Q: The target is a phenol hydroxylase subunit from Moraxellaceae, or possibly one domain of it, and the binder is an antibody Fv.

Target: MQLNKYIRVTGGIDDRFVEFDFAIGDPTLFVELVLPKEAFEAFCKNNQVIHMTKEQEQINDALEDKWRYGIEPTIVRQALKE

Starting design: VH: QVQLVQSGAEVKKPGSSVKVSCKASGGTFSRYQTSWVRQAPGQGLEWMGWIMLILGMENYAQKFQGRVIITADESSNTAYMELNSLKSEDTAVYYCAKGDFWRSPASPESSGYGMEIWGQGTMVTVSS VL: DIVLTQTPLSLPVSLGDQASISCRSSQSLPEISPLISIHWYLQKPGQSPKLLIYKTSNRASGVPDRFSGSGSGTDFTLKISRVEAEDLGVYFCSQSSATLPITFGAGTKLELK

Computed backbone of the complex, before any changes:
Amino acid sequence: MQLNKYIRVTGGIDDRFVEFDFAIGDPTLFVELVLPKEAFEAFCKNNQVIHMTKEQEQINDALEDKWRYGIEPTIVRQALKE
Amino acid sequence: QVQLVQSGAEVKKPGSSVKVSCKASGGTFSRYQTSWVRQAPGQGLEWMGWIMLILGMENYAQKFQGRVIITADESSNTAYMELNSLKSEDTAVYYCAKGDFWRSPASPESSGYGMEIWGQGTMVTVSS
Amino acid sequence: DIVLTQTPLSLPVSLGDQASISCRSSQSLPEISPLISIHWYLQKPGQSPKLLIYKTSNRASGVPDRFSGSGSGTDFTLKISRVEAEDLGVYFCSQSSATLPITFGAGTKLELK
Repeated sequence: MQLNKYIRVTGGIDDRFVEFDFAIGDPTLFVELVLPKEAFEAFCKNNQVIHMTKEQEQINDALEDKWRYGIEPTIVRQALKE
Repeated sequence: QVQLVQSGAEVKKPGSSVKVSCKASGGTFSRYQTSWVRQAPGQGLEWMGWIMLILGMENYAQKFQGRVIITADESSNTAYMELNSLKSEDTAVYYCAKGDFWRSPASPESSGYGMEIWGQGTMVTVSS
Repeated sequence: DIVLTQTPLSLPVSLGDQASISCRSSQSLPEISPLISIHWYLQKPGQSPKLLIYKTSNRASGVPDRFSGSGSGTDFTLKISRVEAEDLGVYFCSQSSATLPITFGAGTKLELK
């Protein structure tokens, strides 16, 4: 079974480096990577990546807020029900 | 729970090559960054390179670029480090070490653990 | 390349002393990438290194709370509140990320007076 590979660009240093999250199958389990720009572009092509949707990004951010502050935002509650 | 077991000590002549193995047991191999670190007698730790199979990527310290080849075989849960054109200053203990950089939002501060699991080390002696 | 300078290189102590070890990076780590972290390792005689502190201040599993780490920018510190015999050995700081090159400090030998 081939799992989807997700990315979320989170930053960069001018045009030299790209900082991003990378996940396989489950957008909530990811590694934080930094690559030179050309290597990032090759990585994305070779892995046939899918950018995380805004909903996936919001779920990750809300889950981290719950862990960090003890808050259970409405979007996290809805995602757990789905 | 993951343990790393390395191949045995080796004595080599200058100009030859050595290939050290590092077998992971008790866990999954593919998500970890596997680093090779050496320590010459009485000296500190020197990072040589890493491989991360699930990313299809490797990185080497500039000092070793062109002399070191790091590979891994997922089916056997074994990583390898090959050092070519050996010199007497390559006499050292060679360690493999694994780091887990994967995280979840439910534990955002637990990722990036550094090299949490280390092999027992492999002594490589280069002498005439 | 990021150079890590540890001070002191040798730290003689009596058991029960407080110990403090410094690690200074040649460049401010967030200026390179916020994904770079400082870790601390202890290597006891005849053993492999063991992870002690990760991401500046987090204790690895099984590490007693007498060990603490702190710092930011270029200056990082490992402290031991009360040294025990099992704490003797060589301490290394390291900087790493998932993808960039890794470096180590030269080490600090914690030894009995």

What is the site like?

A: The target's strands present hydrophobic Phe22, Val31, Leu33, Val34 and Leu35 alongside acidic Glu19 and Glu32. Its loops add Ile24's neighbours Thr28, Leu29 and Phe30, and its helices add Phe43, Leu63, Glu64 and Trp67. Numbering is sequential along each chain, with no antibody scheme. All structures and outcomes here are computed, and none is confirmed by experiment. Each variant is compared with the incumbent, the best design so far.

Q: What does serine in place of light Thr99 do?

A: Predicted affinity rises, and this variant becomes the incumbent. In CDR-L3, serine keeps threonine's hydrogen bond to the target's Val34 backbone and its contact with Leu33, but leaves Leu35. Light Ser33 gains contact with target Val34. Shedding a methyl group may let the loops settle more comfortably.

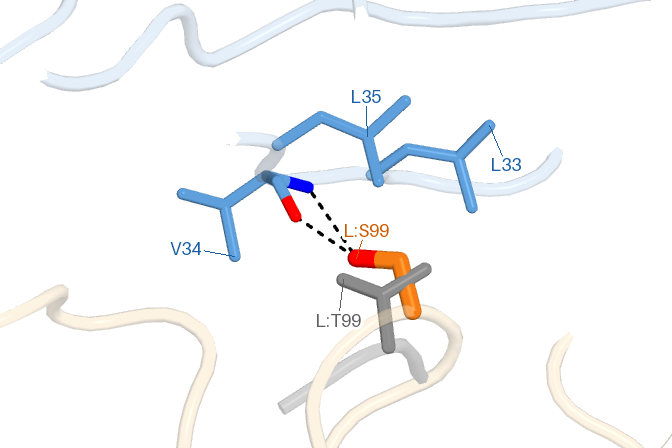
Serine in place of light Thr99 near target Leu33, Val34 and Leu35, with the old side chain gray, the new one orange and target residues blue. Here and below, any dashes link polar atoms that lie close in one sampled model; the description keeps to bonds found in a majority of the models.

Q: And glycine in place of heavy Arg103?

A: It is predicted to bind more weakly. This CDR-H3 arginine lies against the target's Phe30 and forms salt bridges with Glu32 and Glu64. Glycine retains only the backbone hydrogen bond to Phe30. Light Ile32 picks up target Phe17, apparently too little to replace the charge pairing and packing.

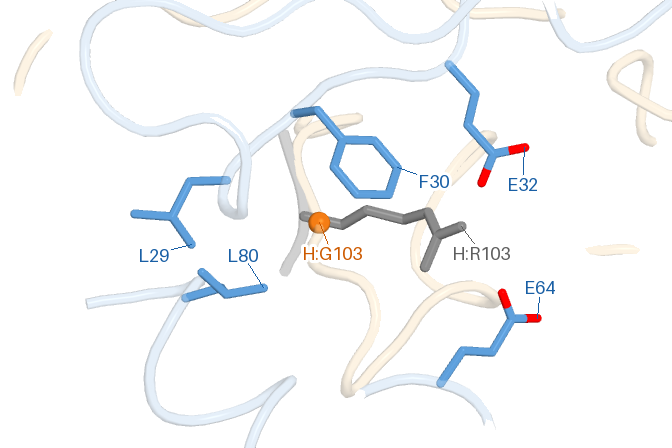
Glycine in place of heavy Arg103, with target Phe30, Glu32 and Glu64.

Q: What about lysine in place of heavy Arg31?

A: Predicted affinity holds steady, so the incumbent stays. The arginine, in CDR-H1, only grazes the target's Leu29, and lysine makes no lasting contact.

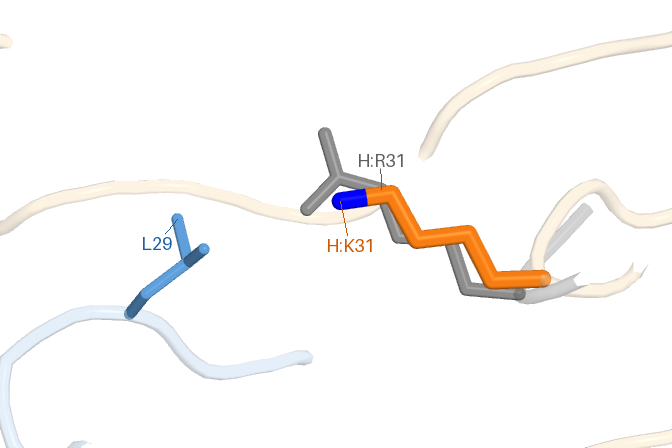
Lysine in place of heavy Arg31, with target Leu29.

Q: How does phenylalanine in place of heavy Ser107 fare?

A: It is predicted to bind about as before. This CDR-H3 serine just brushes the target's Trp67. Aromatic rings can stack, but the phenylalanine finds no steady partner.

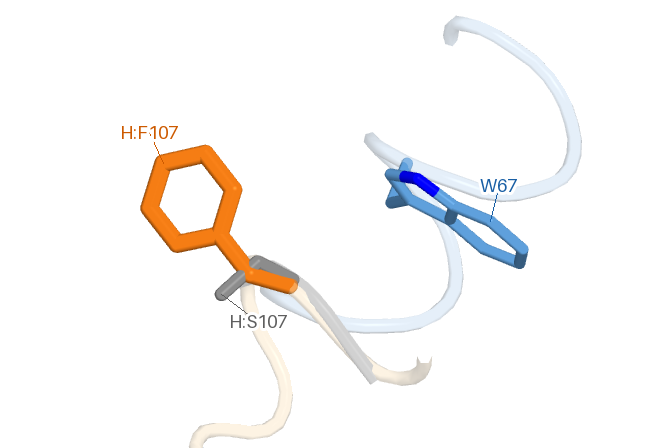
Phenylalanine in place of heavy Ser107, with target Trp67.

Q: And arginine in place of heavy Ser107?

A: Predicted affinity is essentially unchanged. Arginine gives up the faint touch on target Trp67 and forms nothing stable, suggesting that this side chain contributes little.

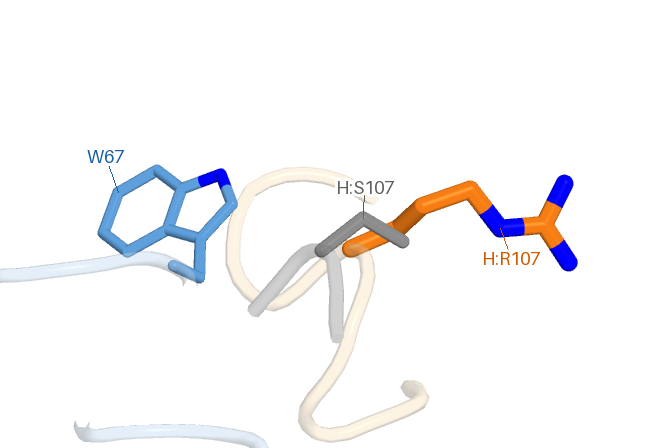
Arginine in place of heavy Ser107, with target Trp67.

Q: What happens with serine in place of heavy Leu55?

A: The variant is predicted to bind about as tightly as the incumbent and is not kept. Leucine, in CDR-H2, nestles against the target's Phe22, Leu33 and Phe43. Serine keeps only Phe22, but its backbone hydrogen-bonds to target Asn47, and light Ile32 reaches target Phe17. These gains may offset the lost hydrophobic contact.

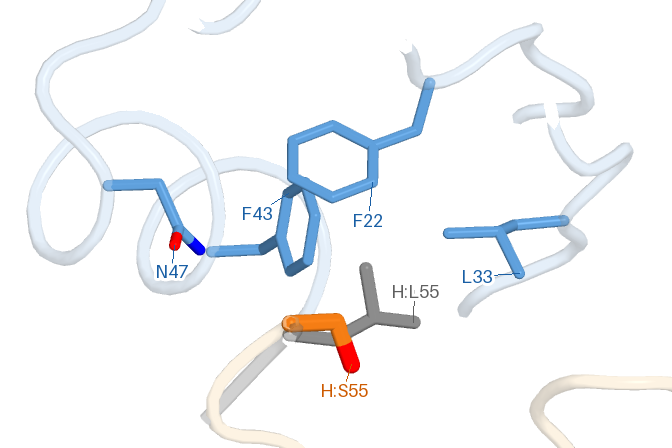
Serine in place of heavy Leu55, with target Phe22, Leu33, Phe43 and Asn47.

Q: What about arginine in place of heavy Pro108?

A: There is no real change in predicted affinity. The CDR-H3 proline rests on the target's Glu64 and Trp67. Arginine keeps only Trp67 and, despite its charge, makes no salt bridge with Glu64.

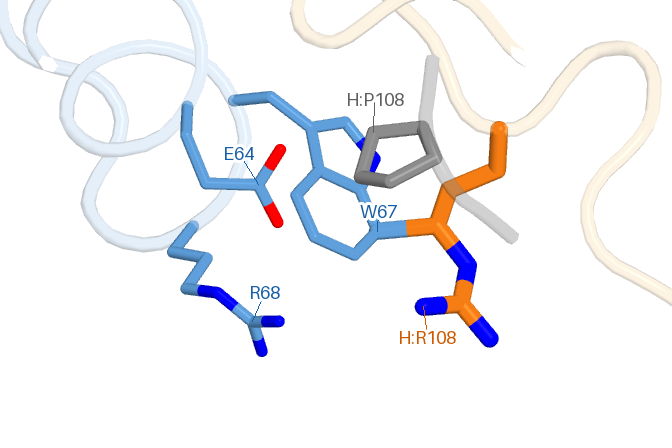
Arginine in place of heavy Pro108, with target Glu64, Trp67 and Arg68.

Q: And tyrosine in place of heavy Arg31?

A: Predicted affinity stays level. Like lysine, tyrosine loses the glancing contact with target Leu29 and gains none, as suits a position at the rim.

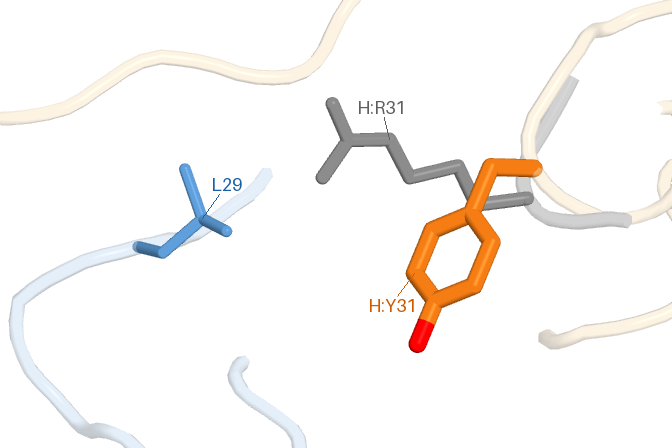
Tyrosine in place of heavy Arg31, with target Leu29.

Q: What does methionine in place of heavy Trp102 do?

A: Predicted affinity falls. The CDR-H3 tryptophan spans the target's Phe22, Ile24, Leu29, Phe30 and Val31, whereas methionine reaches only Leu29 and Phe30. CDR-H2 contacts shift too: heavy Met52 and Leu55 gain target Val31, and Leu55 leaves Leu33 and takes over Ile24 from heavy Ile54. A thin, flexible chain probably cannot cover this patch as a broad ring does.

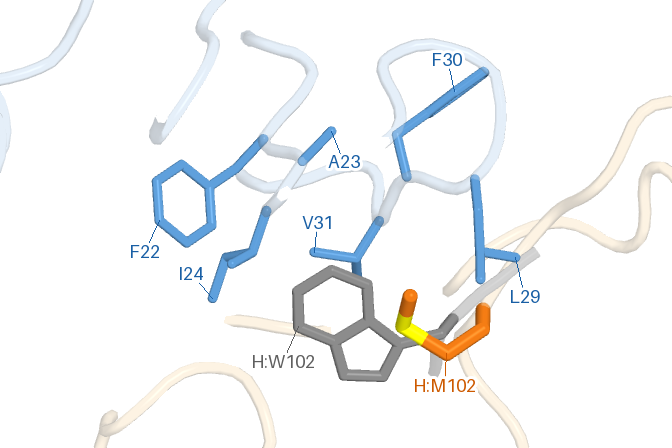
Methionine in place of heavy Trp102, with target Phe22, Ile24, Leu29, Phe30 and Val31.

Q: How about phenylalanine in place of heavy Arg103?

A: This variant is predicted to bind far more weakly. It has no reliable modelled position on the target, so its contacts cannot be read. Phenylalanine cannot replace the salt bridges to target Glu32 and Glu64, and a bulky nonpolar ring between those acids could be worse than the gap glycine leaves.

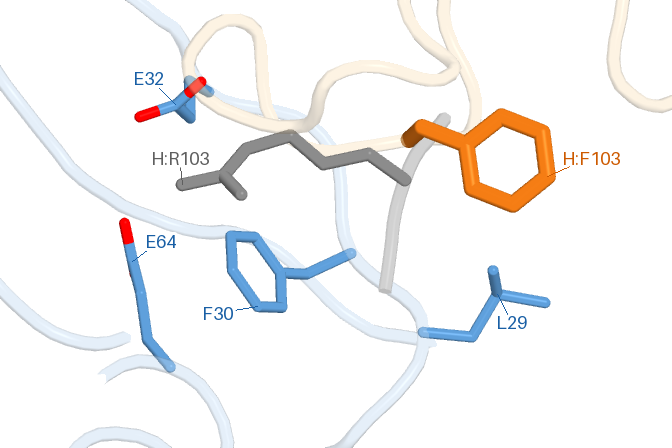
Phenylalanine in place of heavy Arg103, laid onto the earlier design's pose, with target Phe30, Glu32 and Glu64.

Q: And glutamine in place of heavy Leu55?

A: Predicted affinity falls. Like serine, glutamine keeps target Phe22 and loses Leu33 and Phe43, while light Ile32 gains target Phe17. Heavy Met57 also picks up target Leu33. However, there is no bond to Asn47, which may be why this polar residue carries a cost where serine does not.

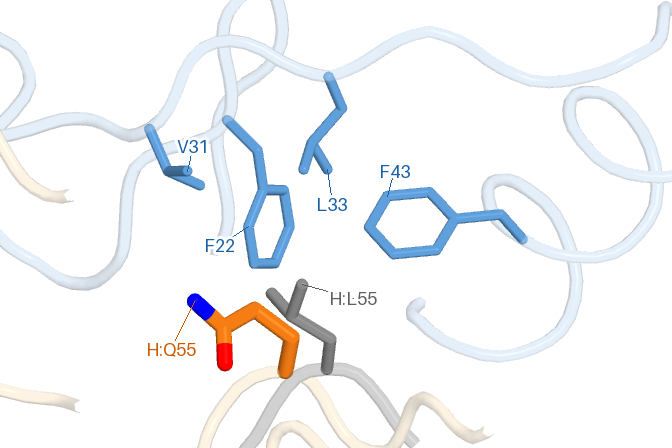
Glutamine in place of heavy Leu55, with target Phe22, Val31, Leu33 and Phe43.

Q: What about isoleucine in place of heavy Pro108?

A: It is predicted to bind much as the incumbent does. Isoleucine loses target Glu64 and hardly meets Trp67, so the proline's contacts seem dispensable.

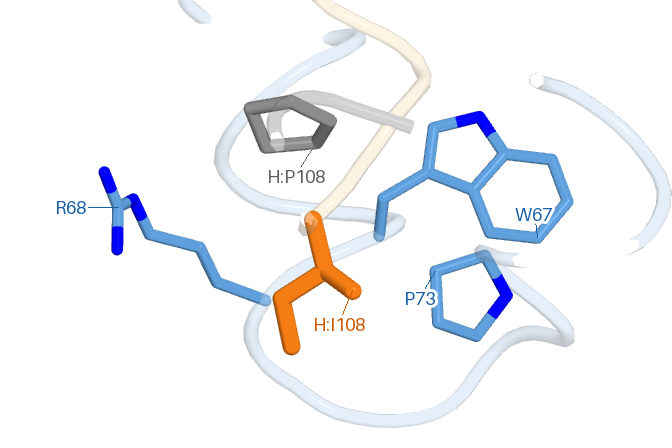
Isoleucine in place of heavy Pro108, with the old binder laid onto the new pose beside target Trp67, Arg68 and Pro73.

Q: And valine in place of heavy Trp102?

A: The variant is predicted to bind more weakly. Of tryptophan's partners on the target, valine retains only Leu29 and Val31. Heavy Leu55 gains target Val31, while heavy Ile54 loses Ile24. As with methionine, hydrophobicity without breadth appears insufficient.

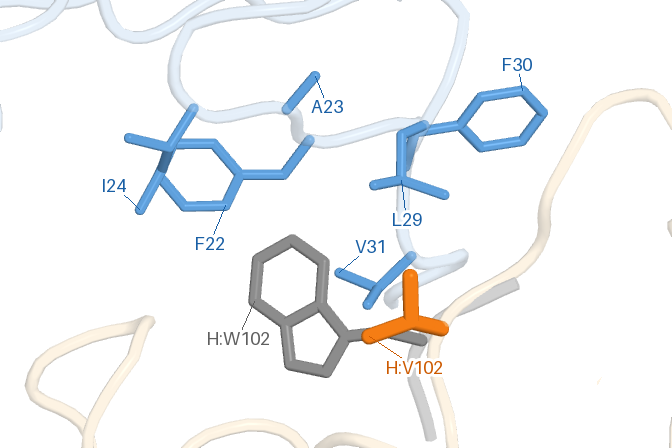
Valine in place of heavy Trp102, with target Phe22, Ile24, Leu29, Phe30 and Val31.

Q: What does arginine in place of light Pro34 do?

A: It is predicted to bind more tightly and becomes the incumbent, alongside the earlier light Ser99. The CDR-L1 proline simply rests against the target's Glu19. Arginine forms salt bridges with Glu19 and Glu32 and a hydrogen bond to Thr10. Its backbone also hydrogen-bonds to Glu19, a bond proline's nitrogen cannot donate. This better match to an acidic patch probably explains the gain.

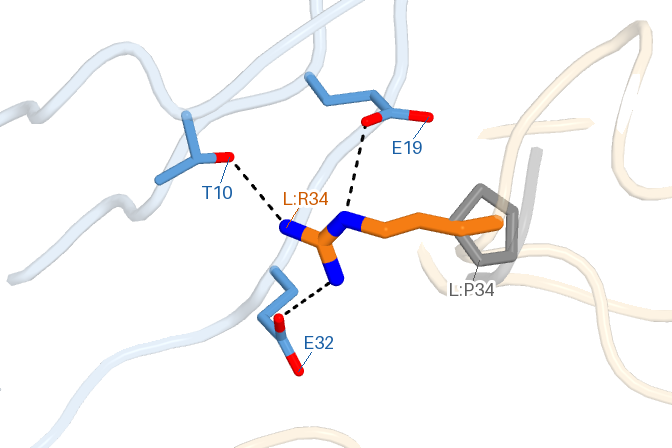
Arginine in place of light Pro34, with target Thr10, Glu19 and Glu32.

Q: And tyrosine in place of light Leu35?

A: Predicted affinity barely moves, so the incumbent stands. Tyrosine keeps leucine's contacts with the target's Glu19, Glu32, Leu33 and Val34, and adds hydrogen bonds to Thr10 and Asp21. But neighbouring light Arg34 loses its salt bridge to target Glu32 and moves its Thr10 bond to that residue's backbone. Gains and losses may cancel.

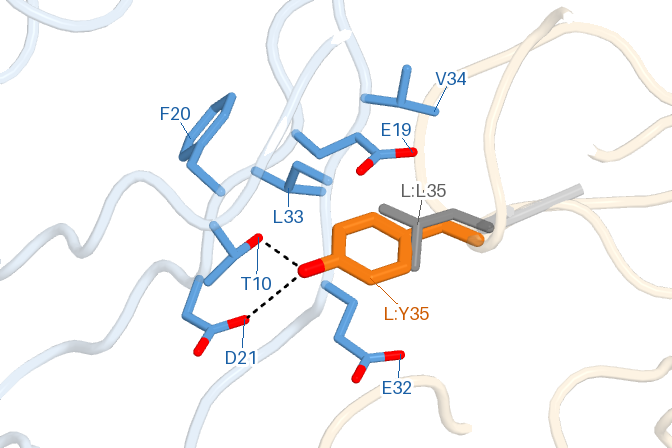
Tyrosine in place of light Leu35, with target Thr10, Glu19, Asp21, Glu32, Leu33 and Val34.

Q: What about alanine in place of heavy Pro105?

A: Predicted affinity rises, making this the incumbent. In CDR-H3, alanine keeps proline's contacts with the target's Thr28, Asn60 and Leu63 but gives up Phe30 and Glu64, and heavy Trp102 loses target Leu29. In exchange, its backbone hydrogen-bonds to the backbone of Thr28. Removing the proline ring frees an amide hydrogen, and the new bond plausibly outweighs the lost packing.

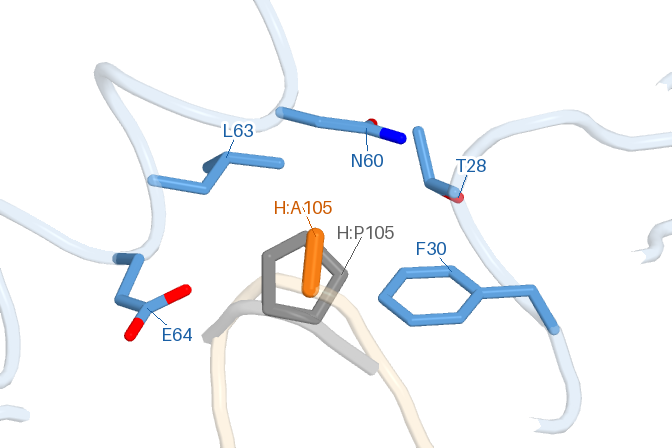
Alanine in place of heavy Pro105, with target Thr28, Phe30, Asn60, Leu63 and Glu64.

Q: Which design comes out best overall?

A: The one carrying light Ser99, light Arg34 and heavy Ala105. It is predicted to bind far more tightly than the starting design, though confidence in its modelled interface is only moderate.

Final design: VH: QVQLVQSGAEVKKPGSSVKVSCKASGGTFSRYQTSWVRQAPGQGLEWMGWIMLILGMENYAQKFQGRVIITADESSNTAYMELNSLKSEDTAVYYCAKGDFWRSAASPESSGYGMEIWGQGTMVTVSS VL: DIVLTQTPLSLPVSLGDQASISCRSSQSLPEISRLISIHWYLQKPGQSPKLLIYKTSNRASGVPDRFSGSGSGTDFTLKISRVEAEDLGVYFCSQSSASLPITFGAGTKLELK

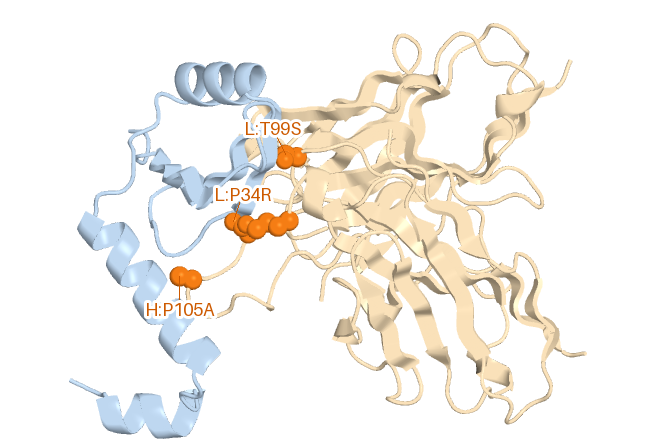
The whole final complex, with the target pale blue, the binder pale orange and side chains that differ from the start as orange spheres.

Q: So what does this target want from a binder?

A: The predictions favor a broad aromatic side chain at heavy 102, covering the target's Phe22, Ile24, Phe30 and Val31. They favor arginine at heavy 103 and light 34, pairing with the target's Glu19, Glu32 and Glu64. Small residues do well at light 99 and heavy 105, where serine and alanine hydrogen-bond to the target's backbone. At both light 34 and heavy 105, replacing proline brings a new backbone hydrogen bond.

Leucine suits heavy 55, against target Phe22, Leu33 and Phe43, although serine is tolerated. Light 35 accepts leucine or tyrosine along the target's strands. The substitutions at heavy 31, 107 and 108 make little predicted difference. The predictions argue against shrinking heavy Trp102, putting glutamine at heavy 55, or stripping the charge from heavy 103, above all with phenylalanine.